# Nanobody substitutions against an alphaproteobacterial acylphosphatase

The target is an acylphosphatase from Alphaproteobacteria, a small enzyme that hydrolyzes acyl phosphates. The site considered here lies where a helix meets a neighboring pair of strands.

Target sequence: MEKELSCSYLVRIEGRVQGVWYRRWTEQQAKKRDLSGWVKNLPDGAVEALVSGPESGVRQMLQDFQNGPSAAEVLSVEARECDPPAKTGFHLIKST

The binder is a nanobody (VHH) of 113 residues.

Starting sequence: DVQLVESGGGLVQPGGSLRLSCAASESISRFFLMAWYRQGPGEQRELVAVIWRDGITTYADSVKGRFTISRDNAKNMVYLLMSNLRPEDTAVYYCNRGFAGPWGQGTQVTVSS

Computed backbone of the complex, before any changes:
């Protein structure tokens, strides 16, 4: 039986990425692709996300993070493989 | 820990070609992606090319049509074929299994007449 490949990535996005709808945009893109995970603002001004699911969807998400929503100015995207999220679905995490 | 060793850099004239090699200490067939980055003098490291596990390739706009990323899973090698090189391609080139460290020593490419 051929196994469908899934992957999970923890992503850190730096630049002018807070206050530009990055988290809502991430949620919208992830839900379109049936990806699980979450996104949140970090205290240092970065955005952090976990994206998990079929490899084609995760690849598209990682490519999309390089640009972000139109108002964002992305300076770097760092991503590393991680364990799958504990919850199913995609969650927008409040900063506080 | 995966160790990655870059090689194949050197001095080349504008318009020339080079092929960079990246030797991995573990099987690369299990990695979701392999990528080449470069860092010019005084600049941040920037993404140049990605090869994904399914064989799709992605390139920075500045190198599209001139650079080709490829891999040989049997040899645990990733390559960057660079053609029509320009002085602005001068940089230290790094390979990586993701968008983050650890980083190797890299291989220097210098394009100068």
């Amino acid at each position: 039986m051929e196994k469908e490949l899934s992957c999970s990535y923890l992503v850190r996005i730096e630049g002018r990425v807070q206050g530009v709808w990055y988290r809502r945009w991430t949620e919208q893109q992830a839900k379109k692709r049936d990806l699980s995970g979450w996104v949140k603002n970090l205290p240092d001004g970065a955005v952090e996300a976990l994206v998990s699911g079929p490899e084609s969807g995760v690849r598209q998400m990682l490519q999309d993070f390089q640009n972000g929503p139109s108002a964002a100015e992305v300076l770097s995207v760092e991503a590393r493989e991680c364990d799958p999220p504990a919850k199913t679905g995609f969650h927008l995490i409040k900063s506080t | 820990d995966v160790q990655l060793v870059e090689s194949g850099g050197g001095l080349v004239q504008p318009g020339g070609s080079l092929r960079l090699s990246c030797a991995a200490s573990e099987s690369i067939s299990r990695f979701f992606l392999m990528a080449w980055y470069r860092q010019g003098p005084g600049e941040q490291r920037e993404l140049v090319a990605v090869i994904w596990r399914d064989g799709i390739t992605t390139y920075a706009d500045s190198v599209k049509g001139r650079f080709t990323i490829s891999r040989d899973n049997a040899k645990n090698m990733v390559y960057l074929l660079m053609s029509n090189l320009r002085p602005e391609d001068t940089a230290v080139y790094y390979c990586n299994r993701g968008f983050a460290g650890p980083w190797g020593q890299g291989t220097q490419v210098t394009v100068s007449s």

Both chains are numbered sequentially, without an antibody numbering scheme. All structures and outcomes here are computed predictions of the interface, and none has been tested by experiment.

The target's helix presents E55, V58, R59, L62 and Q63. Its strands contribute S6, C7, Y9 and V77 through E81, with L5 on an adjoining loop.

In the starting design, binder F32 in CDR1 lies against target C7, Y9, E55, V58 and R59. From CDR2, W52 covers target R59, L62 and Q63, I56 rests on R59, and R53 and D54 form salt bridges with E55 and R59 respectively. From CDR3, R97 pairs with target E81, while F99 contacts L62, E78 and A79 and makes a backbone-to-backbone hydrogen bond with A79.

Each step applies one or two substitutions to the incumbent, the best design so far, and is compared with it. Substitutions always refer to the binder.

## CDR2 and CDR3 across the helix and strand

Step 1 combines W52Q and I56W in CDR2 and is predicted to diminish binding. In the incumbent, W52 spreads over target R59, L62 and Q63, and I56 leans on R59; the variant cannot be placed reliably. Glutamine gives up a broad aromatic surface, while tryptophan at 56 adds considerable bulk beside R59. Either could be responsible, and neither is kept.

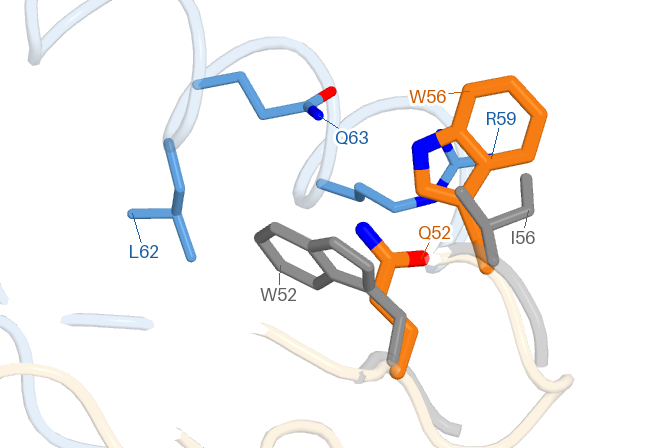
W52Q and I56W near target R59, L62 and Q63, with the variant laid onto the earlier pose, old side chains in gray, new ones in orange and target residues in blue. The close-ups each come from a single predicted structure, whose polar contacts are dashed; the description keeps to bonds found in a majority of the models.

With R97N in CDR3, step 2, predicted affinity decreases. Binder R97 forms a salt bridge with target E81, and the asparagine variant has no well-defined binding position. Asparagine is shorter and uncharged, so losing the ion pair is the likely cause. R97 stays.

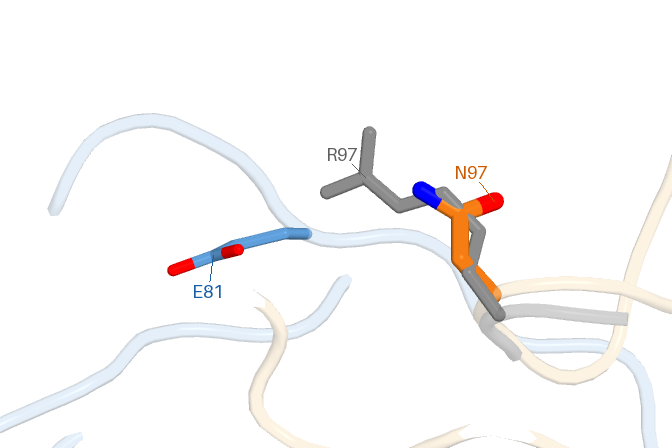
R97N beside target E81.

Step 3 pairs I56L in CDR2 with A100L in CDR3 and is computed to be unfavorable. Binder I56 sits against target R59 and A100 only grazes E78 and A79; with both leucines, the placement becomes uncertain. The altered branching at 56 may fit less well, or the larger residue at 100 may crowd the strand. The pair does not separate these possibilities, and the starting design remains the incumbent.

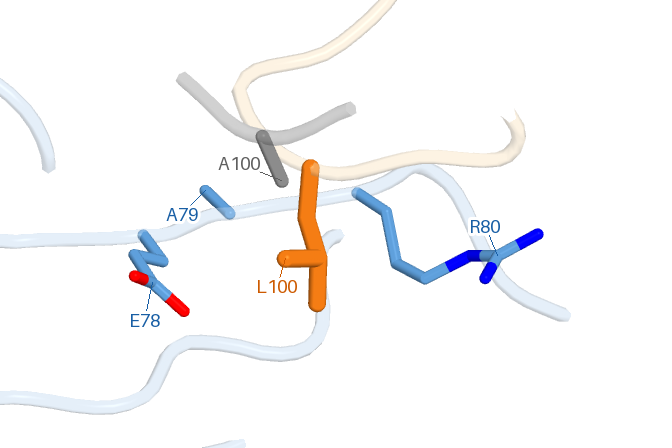
A100L near target E78, A79 and R80.

## CDR1 and CDR2 around target Y9 and the helix

Step 4 makes F32P in CDR1, which is predicted to boost binding. Phenylalanine reaches target C7, Y9, E55, V58 and R59. Proline retains C7 and Y9, lets go of the helix and picks up E81. Its neighbors adjust: binder L33 now meets target Y9, W52 gains V58 while losing Q63, and R53 adds side-chain packing against E55.

A plausible reading is that the compact, nonpolar ring stiffens CDR1 and allows the surrounding residues to settle closer. The variant becomes the incumbent.

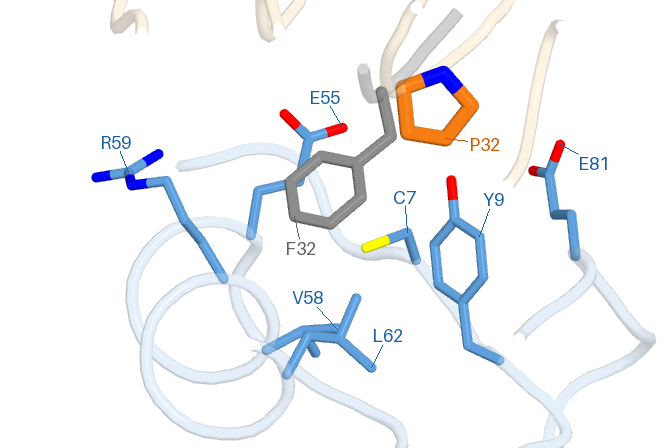
F32P among target C7, Y9, E55, V58, R59, L62 and E81.

R53Y in CDR2, step 5, is expected to be a much weaker binder. Binder R53 lies along target L5 and E55 and forms a salt bridge with the latter, whereas the tyrosine variant finds no dependable pose. An aromatic ring offers packing surface but no positive charge, which this position probably needs. The substitution is dropped.

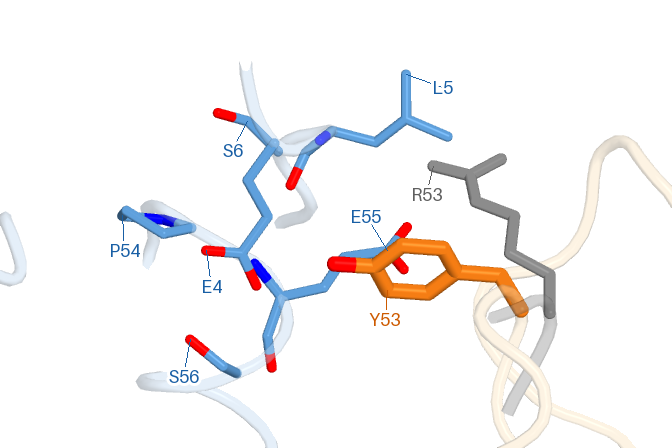
R53Y near target L5, S6 and E55, with the variant laid onto the earlier pose.

Step 6 introduces P32D in CDR1 with G98L in CDR3, and predicted affinity decreases sharply. Binder P32 contacts target C7, Y9 and E81, and G98 just brushes A79; the variant's position is unresolved. Aspartate brings a negative charge near target E81 and E55, which could be repulsive, while leucine restricts a backbone that glycine leaves flexible. The blame cannot be assigned to one of them, and both are discarded.

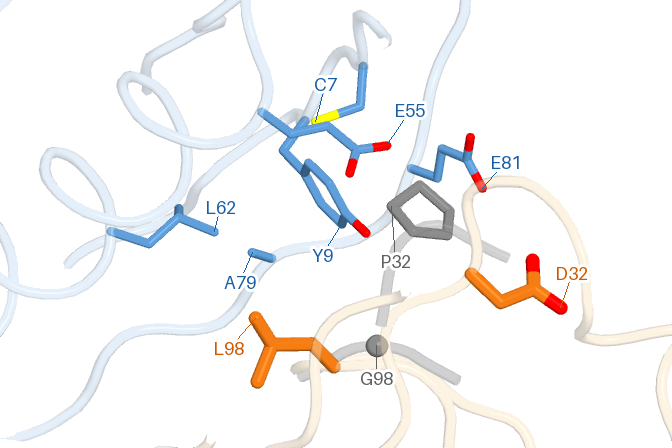
P32D and G98L near target C7, Y9, E55, A79 and E81, with the variant laid onto the earlier pose.

In step 7, P32Y is predicted to be very harmful. Proline's fit against target C7, Y9 and E81 gives way to a complex that cannot be modelled with confidence. Size alone is an incomplete explanation, since the starting design accommodates phenylalanine here. Tyrosine's hydroxyl may be hard to satisfy in this spot, on top of the lost backbone constraint. P32 stays.

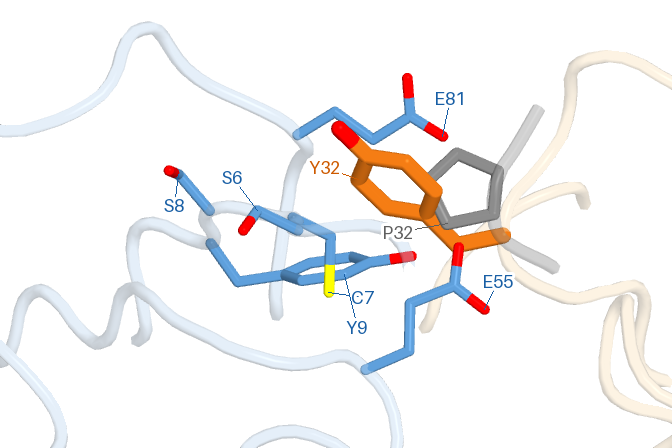
P32Y among target S6, C7, S8, Y9, E55 and E81.

Step 8, L33H in CDR1, is computed to be strongly unfavorable. Binder L33 rests against target Y9, and no reliable arrangement emerges with histidine. A flat, polar ring is probably a poor replacement for leucine's aliphatic shape, either against Y9 or within the loop itself. The incumbent keeps L33.

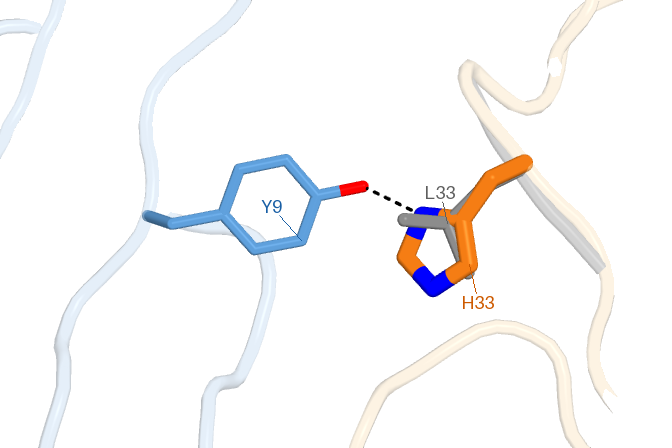
L33H beside target Y9.

For step 9, I56T in CDR2 is predicted to be harmless, with no clear gain. Threonine contacts target R59 just as isoleucine does, although binder W52 loses its contact with V58. Both residues branch at the beta carbon, and that shared shape may be enough here despite the added hydroxyl. The incumbent, with I56, is retained.

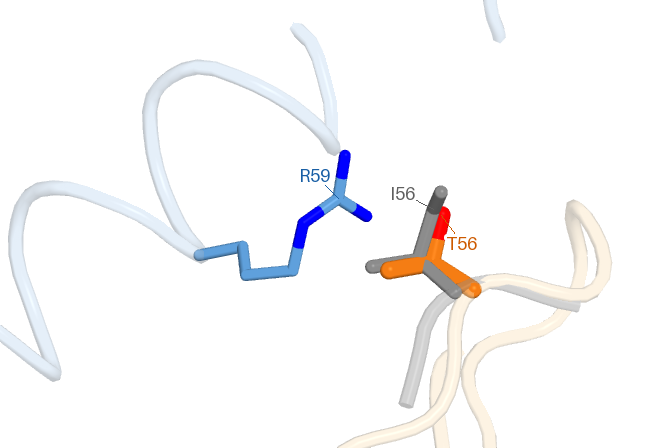
I56T against target R59.

Step 10 tries P32S, which is predicted to diminish binding greatly. Where proline nestles against target C7, Y9 and E81, serine leaves the nanobody without a settled position. Smallness is apparently not enough: serine lacks both the nonpolar ring and its restraint on the backbone. The substitution is not kept.

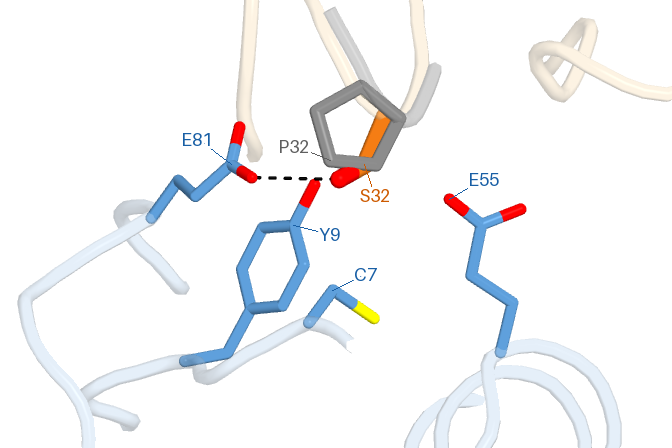
P32S near target C7, Y9, E55 and E81.

## The contacts at target E81 and E55

Step 11 combines R97S and A100G in CDR3, giving what is expected to be a far weaker binder. The incumbent has the salt bridge from R97 to target E81 and a light touch from A100 on E78 and A79; the variant docks unreliably. Given step 2, loss of the arginine is the natural suspect, though a contribution from glycine cannot be excluded. The pair is set aside.

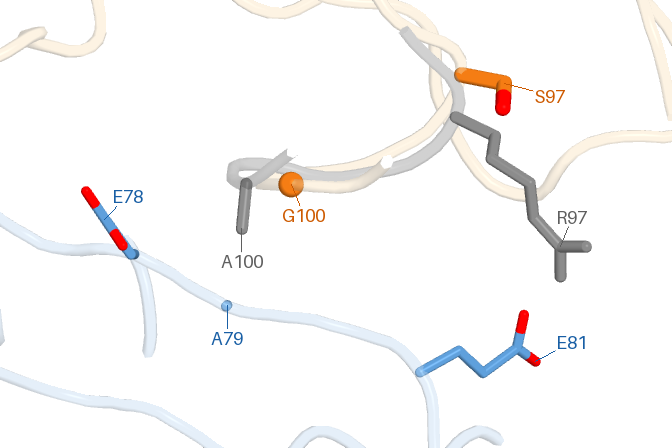
R97S and A100G near target E78, A79 and E81.

Predicted affinity decreases steeply with R53M in step 12. Methionine could in principle mimic the way arginine's long chain lies on target L5 and E55, but it cannot form the salt bridge, and no trustworthy pose results. With both an aromatic and a flexible neutral replacement faring badly, the charge at 53 appears to matter. R53 stays.

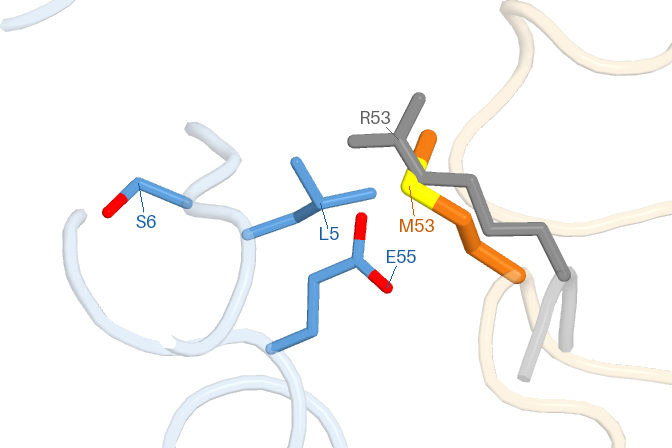
R53M near target L5, S6 and E55, with the variant laid onto the earlier pose.

## CDR3 and CDR1 along the target strands

Step 13 combines F99L and A100G in CDR3 and is predicted to boost binding substantially. Leucine preserves phenylalanine's contacts with target L62, E78 and A79, including the backbone hydrogen bond to A79. Glycine still skims E78 but no longer reaches A79.

Such similar contacts do not explain so large a change. Less bulk and a freer backbone may let CDR3 lie more comfortably along the strand, but neither substitution is tested alone, so they share the credit. Both enter the new incumbent.

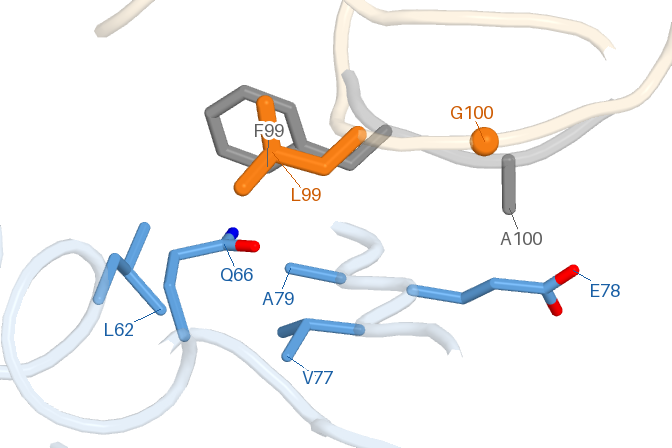
F99L and A100G near target L62, Q66, V77, E78 and A79.

P32V, step 14, is computed to be unfavorable. Valine keeps the same target partners as proline, C7, Y9 and E81, but binder D54 now comes close to target E55, putting two negative charges together. A compact nonpolar residue seems able to fill the spot, while proline may hold the neighboring loops in a better arrangement. P32 is retained.

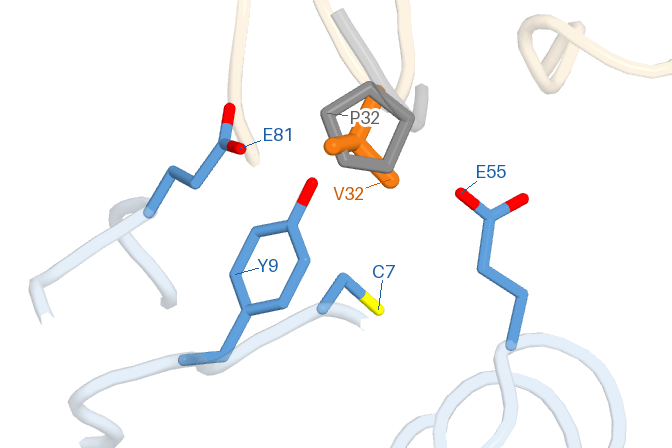
P32V among target C7, Y9, E55 and E81.

Step 15 makes L99D in CDR3 and is predicted to be severely harmful. Binder L99 contacts target L62, E78 and A79 and bonds to the A79 backbone; with aspartate, the pose is no longer credible. The backbone could still form that bond in principle, so the likelier problem is a carboxylate placed against nonpolar L62 and near acidic E78. L99 stays.

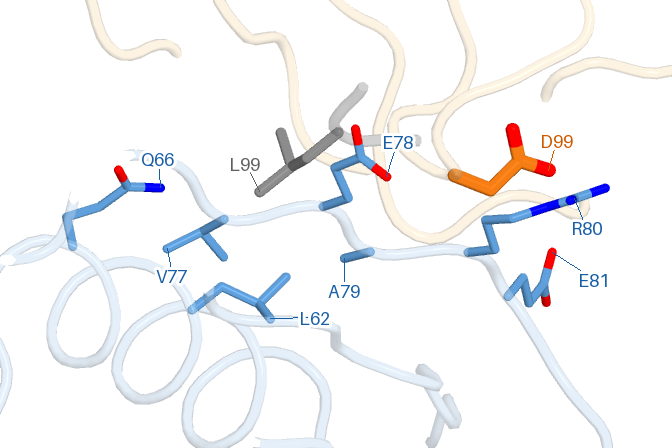
L99D near target L62, V77, E78 and A79, with the variant laid onto the earlier pose.

With L33F in step 16, the design is expected to be a much weaker binder. Leucine's contact with target Y9 disappears, phenylalanine finds no consistent partner, and the nanobody shifts on the target. Binder W52 also loses target V58, and L99 loses L62. Since histidine fares badly too, position 33 may have trouble accommodating a rigid ring, whatever its polarity. The incumbent is unchanged.

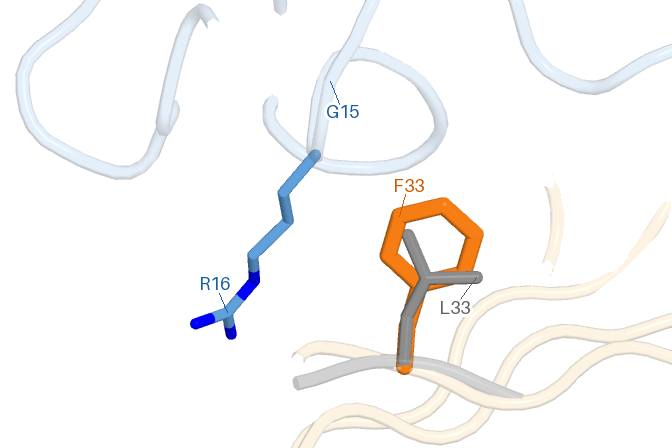
L33F with target G15 and R16, with the old binder laid onto the new pose.

In step 17, G98Q in CDR3 is predicted to be helpful. Glycine has only a faint contact with target A79, whereas glutamine lies against R80 and hydrogen-bonds to the backbone of E81. Binder L99 gives up its contacts with target L62 and E78 but keeps its bond to A79. The added polar attachment along the strand seems to outweigh the lost packing, and the variant becomes the incumbent.

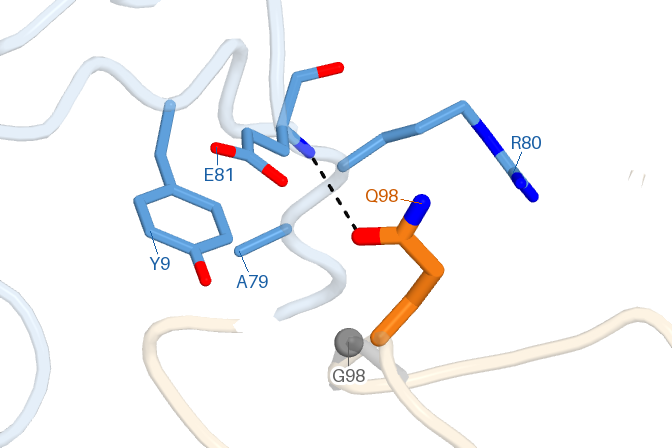
G98Q near target Y9, A79, R80 and E81.

## The resulting interface

The best design carries F32P, G98Q, F99L and A100G. It has a confidently modelled interface and is expected to be a far stronger binder than the starting design.

Final sequence: DVQLVESGGGLVQPGGSLRLSCAASESISRFPLMAWYRQGPGEQRELVAVIWRDGITTYADSVKGRFTISRDNAKNMVYLLMSNLRPEDTAVYYCNRQLGGPWGQGTQVTVSS

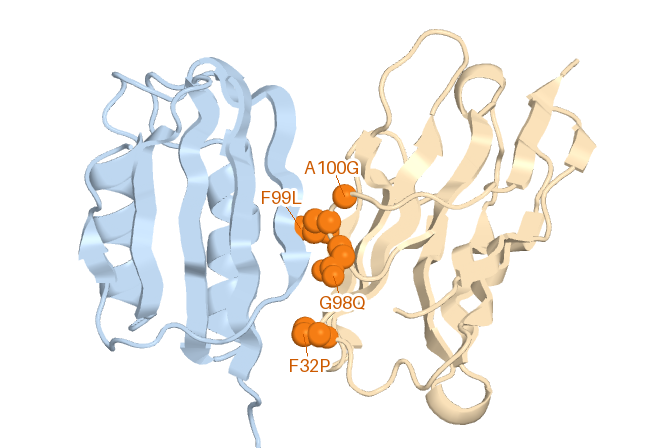
The final complex, with the target in pale blue, the binder in pale orange and the side chains that differ from the start as orange spheres.

## What this target wants from a binder

At target C7 and Y9, the predictions favor compact nonpolar side chains: proline at binder position 32 and leucine at 33. Hydroxyl-bearing residues at 32 and aromatic rings at 33 are best avoided.

The target's charges are best met with opposite ones. The modelled interface pairs binder R53 with target E55, R97 with E81, and D54 with R59, and every variant that removes either arginine is predicted to bind more weakly. D54 is never varied, and W52, which covers target R59 and L62, is changed only in a pair, so their individual importance is less certain. At binder position 56, beta-branched isoleucine and threonine serve about equally.

Along the target strand from A79 to E81, the predictions favor a CDR3 attached by hydrogen bonds: binder L99 to the A79 backbone, Q98 to the E81 backbone, and the backbone of G101 to R80. That stretch does best with glutamine at 98 and leucine at 99 together with glycine at 100, and with no negative charge at 99.